Researcher: The target is a CRISPR-associated protein from Metallosphaera, possibly just one domain of it.

Target sequence: MSAKSPLMVKLVSTLGTSPGGVFETFMNLRQGKYEAENPVPVDIKEVYVIRTSDPAVERAFRLLKAIFACCGGREVEVAGIPLAMNDINTRSDYLQFRREVLSRISPGDYVDFTGGRKAMSVAAVLAARQREAHVVTSIIPQADYNEIQSKMKDFKDEDILEGENGRCKVDFCVLTSRNVKTILLE

Starting minibinder sequence: QRSIRELARELRRKLDDLEEVLEAMEEAEEEGDDEDAEEYEERFEELFQEVVDLFERLQNYRNQ

The two are predicted to dock like this:
């Protein structure tokens, strides 16, 4: 068995077009800086991002990988699970998304529903509740969100590729907010 | 504090309701009870939209 003991905790997340949210949630969970009844640091070594195949989401995922590699999460394995849909338009799309989340989580894992379409968020949260996983979200000021959306357009594809590989020639950390509030719902 | 905690509590309650309806819908589908499954699907859509609205309010908390 190559997997570590049941004490290994995963972060499973949705993703939209904003690349920084998963990293912000990860950092606050790792540091115990989140709103909860009894917040403790969570040692996360694996992050799964379940997402659509929308090109804008794909680019956000590549930027997210660069953020992890360059901004303090280099030891974290970040994997993307692209589904063959660009958006969630039907109940069948919703159920497929939920099933994929269910297949990736175990009791005690953390599910971040911050990014993406709200149907993705609902699917992820219901899957988490079914598997007795934790449910978490992060909130940033609208101004920070807008600034990050603007700044991500300035990154060249070649710089993103280099950042994904740990060659951090540009500052990807500007794509994260310093005013993050992370809330553990369950 | 007031708004986030109240929103989170309301969200948890609606998620309980949504989960119950989804389970009932899946059970009706497995038993082949198409009339009940369709009724639960309509209820699911209503609750789904309420949960979506709460997610939006929560994520927009700091925009006010």
């Amino acid at each position: 068995m190559s997997a570590k003991s049941p004490l290994m905790v995963k972060l499973v997340s949705t993703l939209g077009t904003s690349p920084g949210g998963v990293f912000e949630t990860f950092m606050n969970l790792r540091q115990g800086k989140y709103e909860a009844e009894n917040p403790v640091p969570v040692d996360i070594k694996e992050v799964y991002v379940i997402r659509t195949s929308d090109p804008a989401v794909e680019r956000a995922f590549r930027l997210l990988k660069a953020i992890f590699a360059c901004c303090g999460g280099r030891e974290v394995e970040v994997a993307g699970i692209p589904l063959a849909m660009n958006d969630i338009n039907t109940r069948s799309d919703y159920l497929q998304f939920r099933r994929e989340v269910l297949s990736r989580i175990s009791p005690g894992d953390y599910v971040d529903f911050t990014g993406g379409r709200k149907a993705m968020s609902v699917a992820a949260v219901l899957a988490a509740r079914q598997r007795e996983a934790h449910v978490v979200t992060s909130i940033i000021p609208q101004a920070d969100y807008n600034e990050i959306q603007s700044k991500m357009k300035d990154f060249k594809d070649e710089d993103i590729l280099e950042g994904e590989n740990g060659r951090c020639k540009v500052d990807f950390c500007v794509l994260t907010s310093r005013n993050v509030k992370t809330i553990l719902l369950e | 504090q007031r708004s986030i905690r109240e929103l989170a509590r309301e969200l948890r309650r609606k998620l309980d309701d949504l989960e119950e309806v989804l389970e009932a819908m899946e059970e009706a589908e497995e038993e082949g009870d198409d009339e009940d499954a369709e009724e639960y699907e309509e209820r699911f859509e209503e609750l789904f939209q309420e949960v979506v609205d709460l997610f939006e309010r929560l994520q927009n908390y700091r925009n006010q």

Modeller: All the structures and changes in binding discussed here come from computation, not measurement.

Researcher: What happens when the binder takes L22N, M25W, E26Q and R62V?

Modeller: The mutant ranks worse, so the starting design remains the running best. In the first helix, positions 22 and 26 give up close contact and a salt bridge, respectively, with the target's R98, while W25 lies against its R91 as methionine did. In the tail, V62 still meets target I139 but loses arginine's contact with P141 and hydrogen bond to the N179 backbone. No single substitution can be blamed.

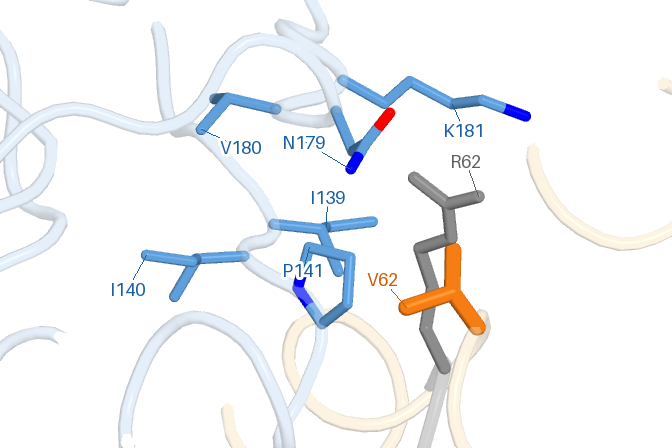
R62V near target I139, P141 and N179, with the old side chain gray, the new one orange and target residues blue. These views use one predicted model apiece and draw its polar contacts as dashes; the text counts only contacts that most of the models share.

Researcher: How about L15Y, E41Q and F44I?

Modeller: They are strongly disfavored by the calculation, which finds no reliable placement for the binder. Originally, L15 in the first helix rests on target V125 and R129, while E41 and F44 in the second meet target R91 and Y94. Tyrosine may crowd the first site, or isoleucine may cover Y94 poorly, but there are no new contacts to check.

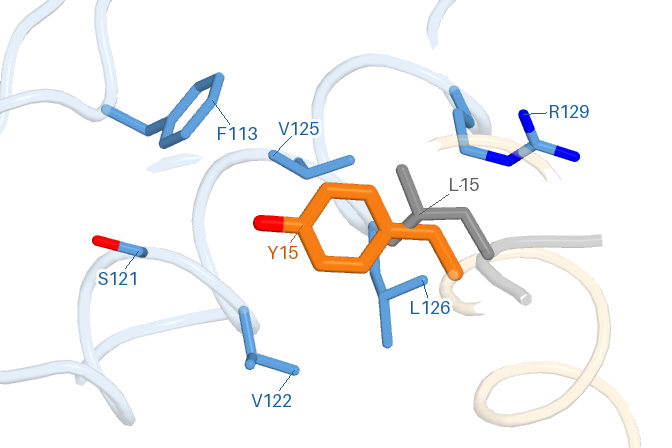
L15Y with target V122, V125, L126 and R129.

Researcher: And L15M on its own?

Modeller: Predicted binding is reduced. Methionine keeps leucine's contacts with target V125 and R129 and adds L126, so the contacts do not explain the loss. Perhaps a longer, more flexible side chain suits this spot less well.

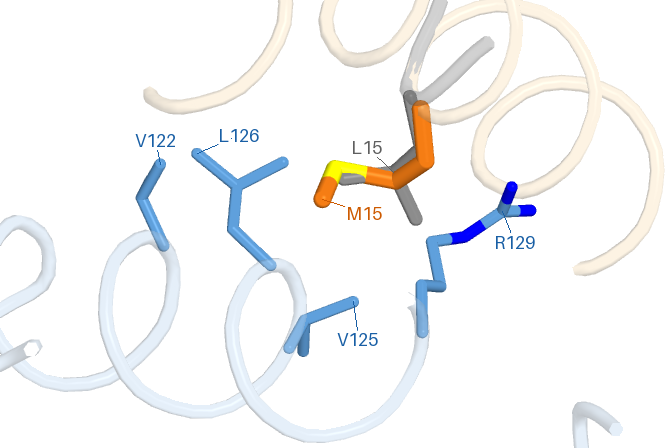
L15M beside target V125, L126 and R129.

Researcher: What do L15Q, F48I and E56R do?

Modeller: They give a large predicted loss, with no dependable model of the complex. Glutamine puts a polar group where L15 met target V125. Isoleucine removes the second-helix ring that spanned target Y94, A119 and V122, and arginine brings positive charge to where E56 lay against target K118. Any of these could contribute.

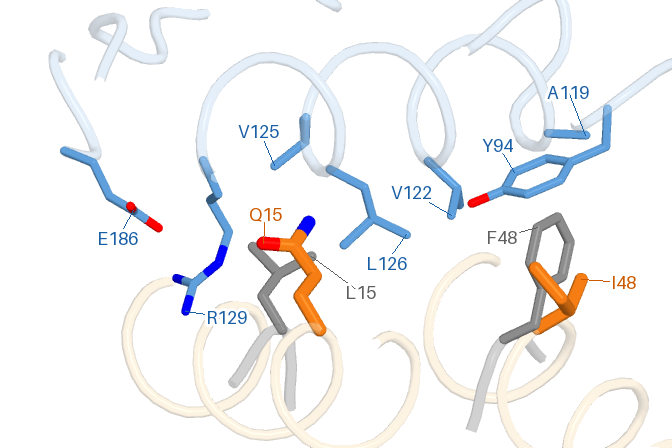
L15Q and F48I among target Y94, A119, V122, V125 and R129.

Researcher: What about F48Y, F55M and R62G?

Modeller: This mutant ranks far better and becomes the running best. Y48 stays against target A119 and V122, trading contact with Y94 for a hydrogen bond to the A119 backbone. M55, also in the second helix, retains phenylalanine's contacts with target F113, S121, V122 and V125, though not K118. G62 has no lasting contact, so the arginine there appears dispensable. Elsewhere, binder L11 gains target L185, and binder L58 gains T137 and I183. The helices may be seating better, but the credit belongs to the three substitutions together.

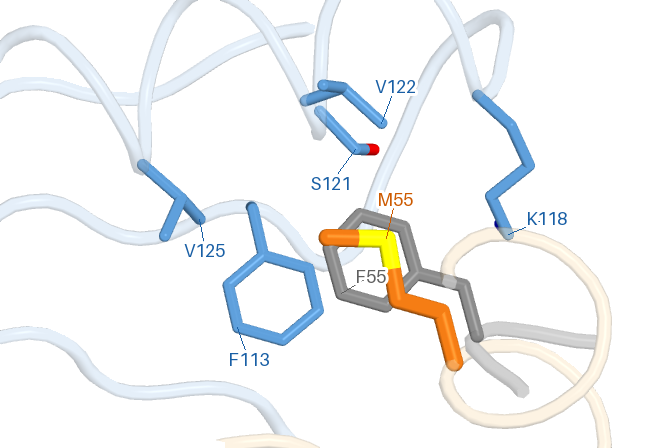
F55M with target F113, K118, S121, V122 and V125.

Researcher: From there, how do E26D, Y48F, R57E and Q59E fare?

Modeller: Predicted binding is about unchanged, and they are not kept. F48 loses the backbone hydrogen bond but regains target Y94. Near the end of the second helix, E59 forms a salt bridge with target K118, replacing glutamine's hydrogen bonds to F113, K118 and T137. D26 and E57 make no stable contact. Gains and losses may cancel, but the hydroxyl of binder Y48 does not look indispensable.

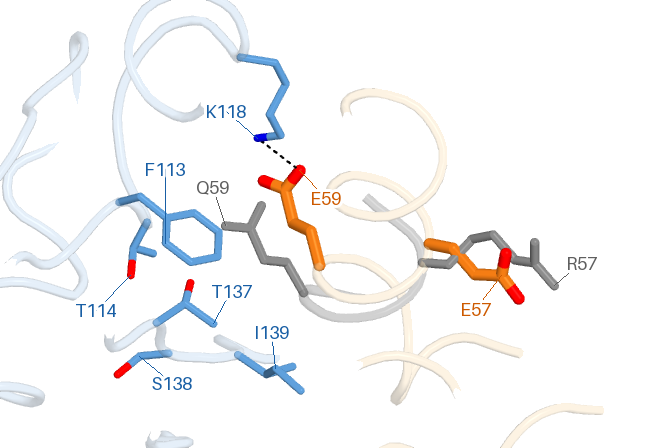
Q59E and R57E, shown with target F113, K118 and T137.

Researcher: Suppose the substitutions are F44Y, V51R and E56K.

Modeller: The mutant is expected to be a much weaker binder, and its position on the target is unresolved. F44 lay against target Y94, while V51 and E56 only grazed V122 and K118, respectively. A long, charged arginine probably fits badly beside V122, and lysine could be repelled by K118. The added hydroxyl at 44 may also matter.

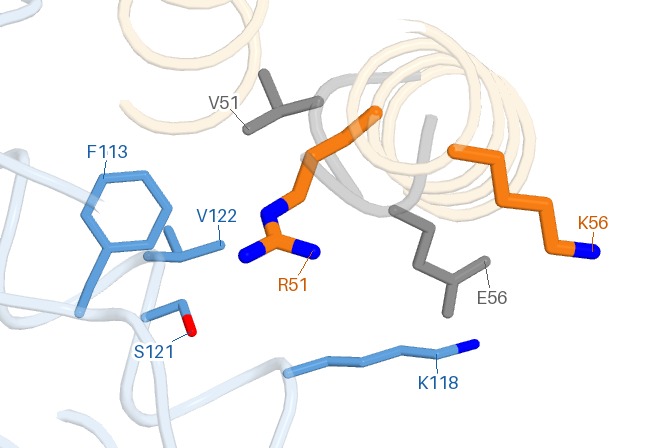
V51R and E56K near target K118 and V122.

Researcher: What comes of L15A, E56D and L58V?

Modeller: There is no clear predicted gain or loss, so the running best stands. A15 only brushes target V125, L126 and R129, and binder E19 loses its salt bridge to R129. In the second helix, D56 gains one with target K118, while V58 meets L185 instead of T137 and I183. A small nonpolar residue at 15 seems tolerable, at least in this company.

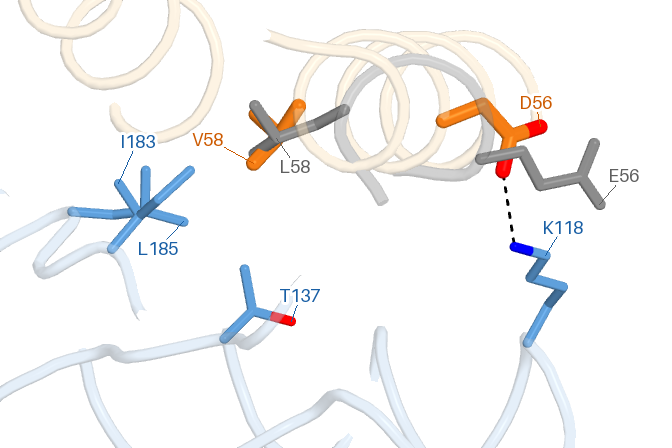
L58V and E56D with target K118, T137, I183 and L185.

Researcher: And F44A, E56W, Q59Y and Y61L?

Modeller: Predicted binding is greatly reduced. A44 no longer reaches target Y94, and L61 in the tail loses a faint contact with I139. W56 and Y59 both lean on target K118, and Y59 keeps the hydrogen bond to T137 but not those to F113 and K118. Binder M55 also loses target V125. The new rings apparently cannot make up for these losses, and may add strain themselves.

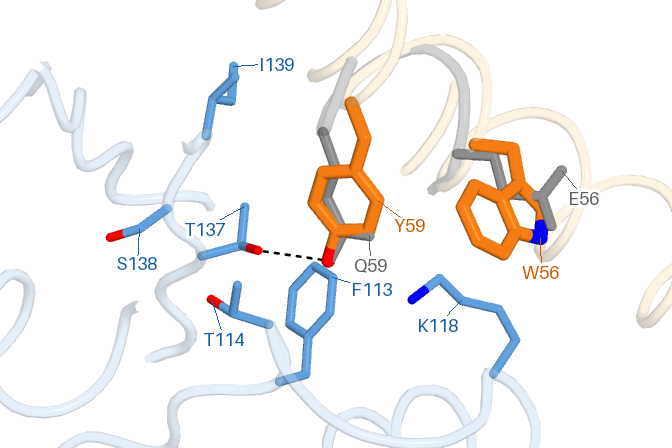
Q59Y and E56W beside target F113, K118 and T137.

Researcher: How does the binder respond to R5E, E26R, F44Y and L58H?

Modeller: It ranks far worse, with no trustworthy bound arrangement. In the first helix, R5 formed a salt bridge with target E35 and E26 sat near target R98, so both reversals could set like charges together. Histidine is more polar than the L58 that rested on target T137 and I183, and position 44 again carries a hydroxyl near Y94. Their effects cannot be separated.

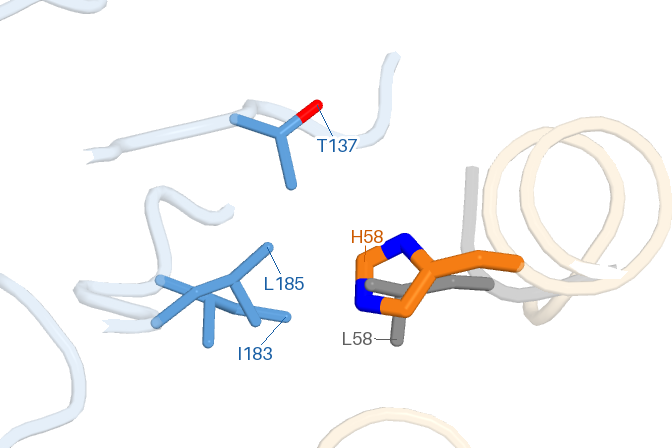
L58H with target T137, I183 and L185.

Researcher: What about R12V, E26W, F44L and L58P?

Modeller: The calculation heavily disfavors them and cannot settle on a complex. In the first helix, valine cannot make R12's side-chain hydrogen bond to the target's L185 backbone, and tryptophan adds bulk near target R98. Leucine removes the ring facing target Y94, and proline at 58 could distort the second helix.

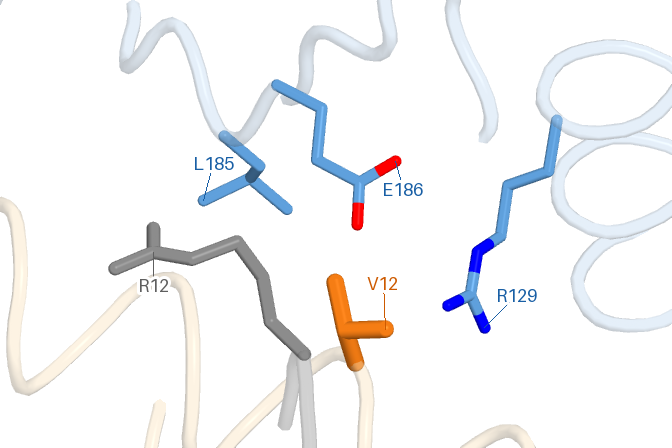
R12V near target R129, L185 and E186.

Researcher: What does V51A do alone?

Modeller: It brings a predicted gain and joins the running best. Valine only skimmed target V122, whereas the smaller alanine sits snugly against it. Binder L15, L22 and F44 gain contacts with target L126, Y94 and R91, respectively, although L11 and L58 lose theirs with the target's strands. Removing bulk probably lets the binder settle closer to the target's helices, which also fits the loss in the mutant carrying V51R.

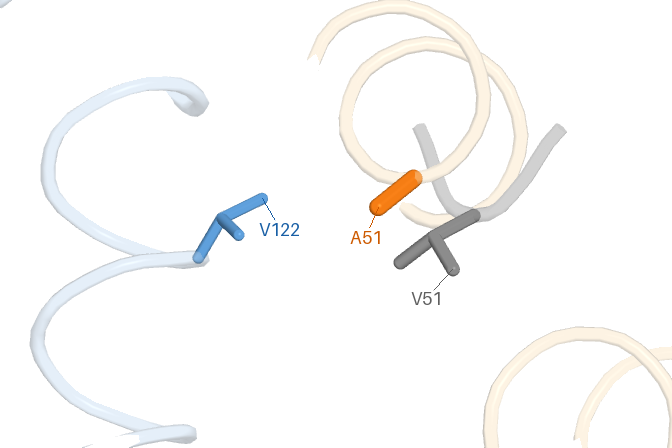
V51A next to target V122.

Researcher: Building on that, what about A8I, R12K, M25A and E41D?

Modeller: This mutant is expected to be a stronger binder, and all four carry forward. In the first helix, I8 makes firm nonpolar contact with target L185, which alanine hardly reached. K12 keeps the hydrogen bond to that residue's backbone and lies along L185 and E186. A25 still meets target R91, and D41 turns glutamate's simple contact with R91 into a salt bridge. Binder F44 and E45 also gain target T90, while E26 loses a salt bridge with R98. Both ends of the interface may benefit, though no substitution is isolated.

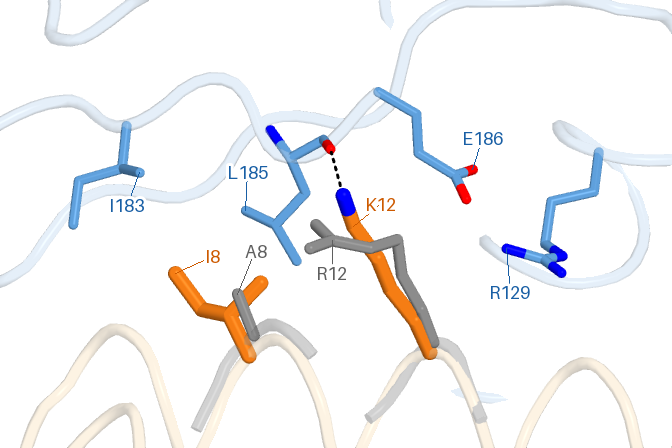
R12K and A8I with target I183, L185 and E186.

Researcher: How do D16S, E45M and L58I compare?

Modeller: They rank about level with the running best and are left out. In the first helix, S16 replaces a salt bridge to target R129 with a hydrogen bond. In the second, M45 touches target N89 as well as T90, while I58 leaves F113 and only glances off T137 and I139. These look like offsetting trades.

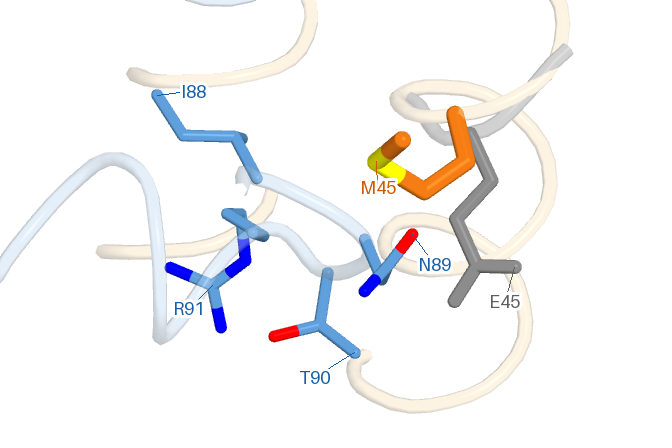
E45M beside target I88, N89, T90 and R91.

Researcher: And E26Q, F44Y and A51V?

Modeller: The result is a predicted loss. Phenylalanine at 44 nestled against target T90, R91 and Y94, but tyrosine keeps only a light touch on Y94. V51 again makes only marginal contact with target V122, and Q26 loses a faint one with R91. Restoring valine probably contributes, given the earlier result for V51A alone, and tyrosine may add to the cost.

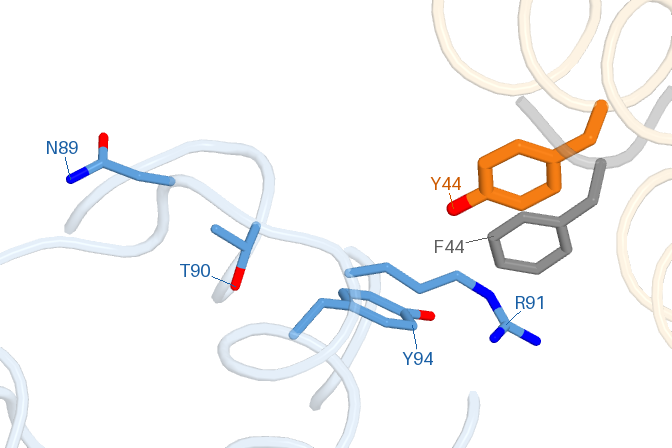
F44Y with target T90, R91 and Y94.

Researcher: Which design comes out best overall?

Modeller: The one carrying A8I, R12K, M25A, E41D, F48Y, V51A, F55M and R62G. It ranks far better than the start, and its interface is predicted with confidence.

Final sequence: QRSIRELIRELKRKLDDLEEVLEAAEEAEEEGDDEDAEEYDERFEELYQEAVDLMERLQNYGNQ

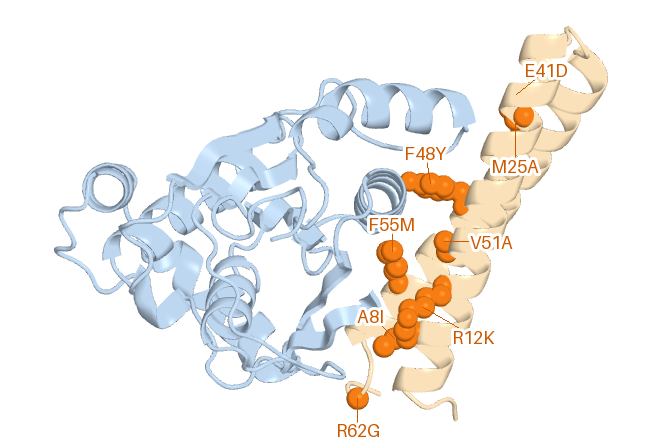
The whole final complex, with the target pale blue, the binder pale orange and side chains that differ from the start as orange spheres.

Researcher: So what does this target want from a binder?

Modeller: The predictions favor a close, mostly nonpolar fit around the target's A119, V122, V125 and L126. The binder supplies it with an aromatic ring at 48, a small alanine at 51, methionine at 55 and leucines at 15 and 18. Phenylalanine is preferred at 44, against target Y94: every mutant that replaces it ranks lower, although each has other substitutions too.

Around that core, the favored design has acidic residues at 29 and 41 for target R91 and at 16 and 19 for R129, plus R5 for target E35. Binder I8 covers target L185, and a long basic side chain at 12 reaches its backbone. Of the substitutions kept, only V51A has support on its own.

The predictions argue against bulk at 51 and methionine at 15. More tentatively, they discourage large or polar residues at 15, positive charge at 56 near target K118, charge reversal at 5, and proline within the second helix.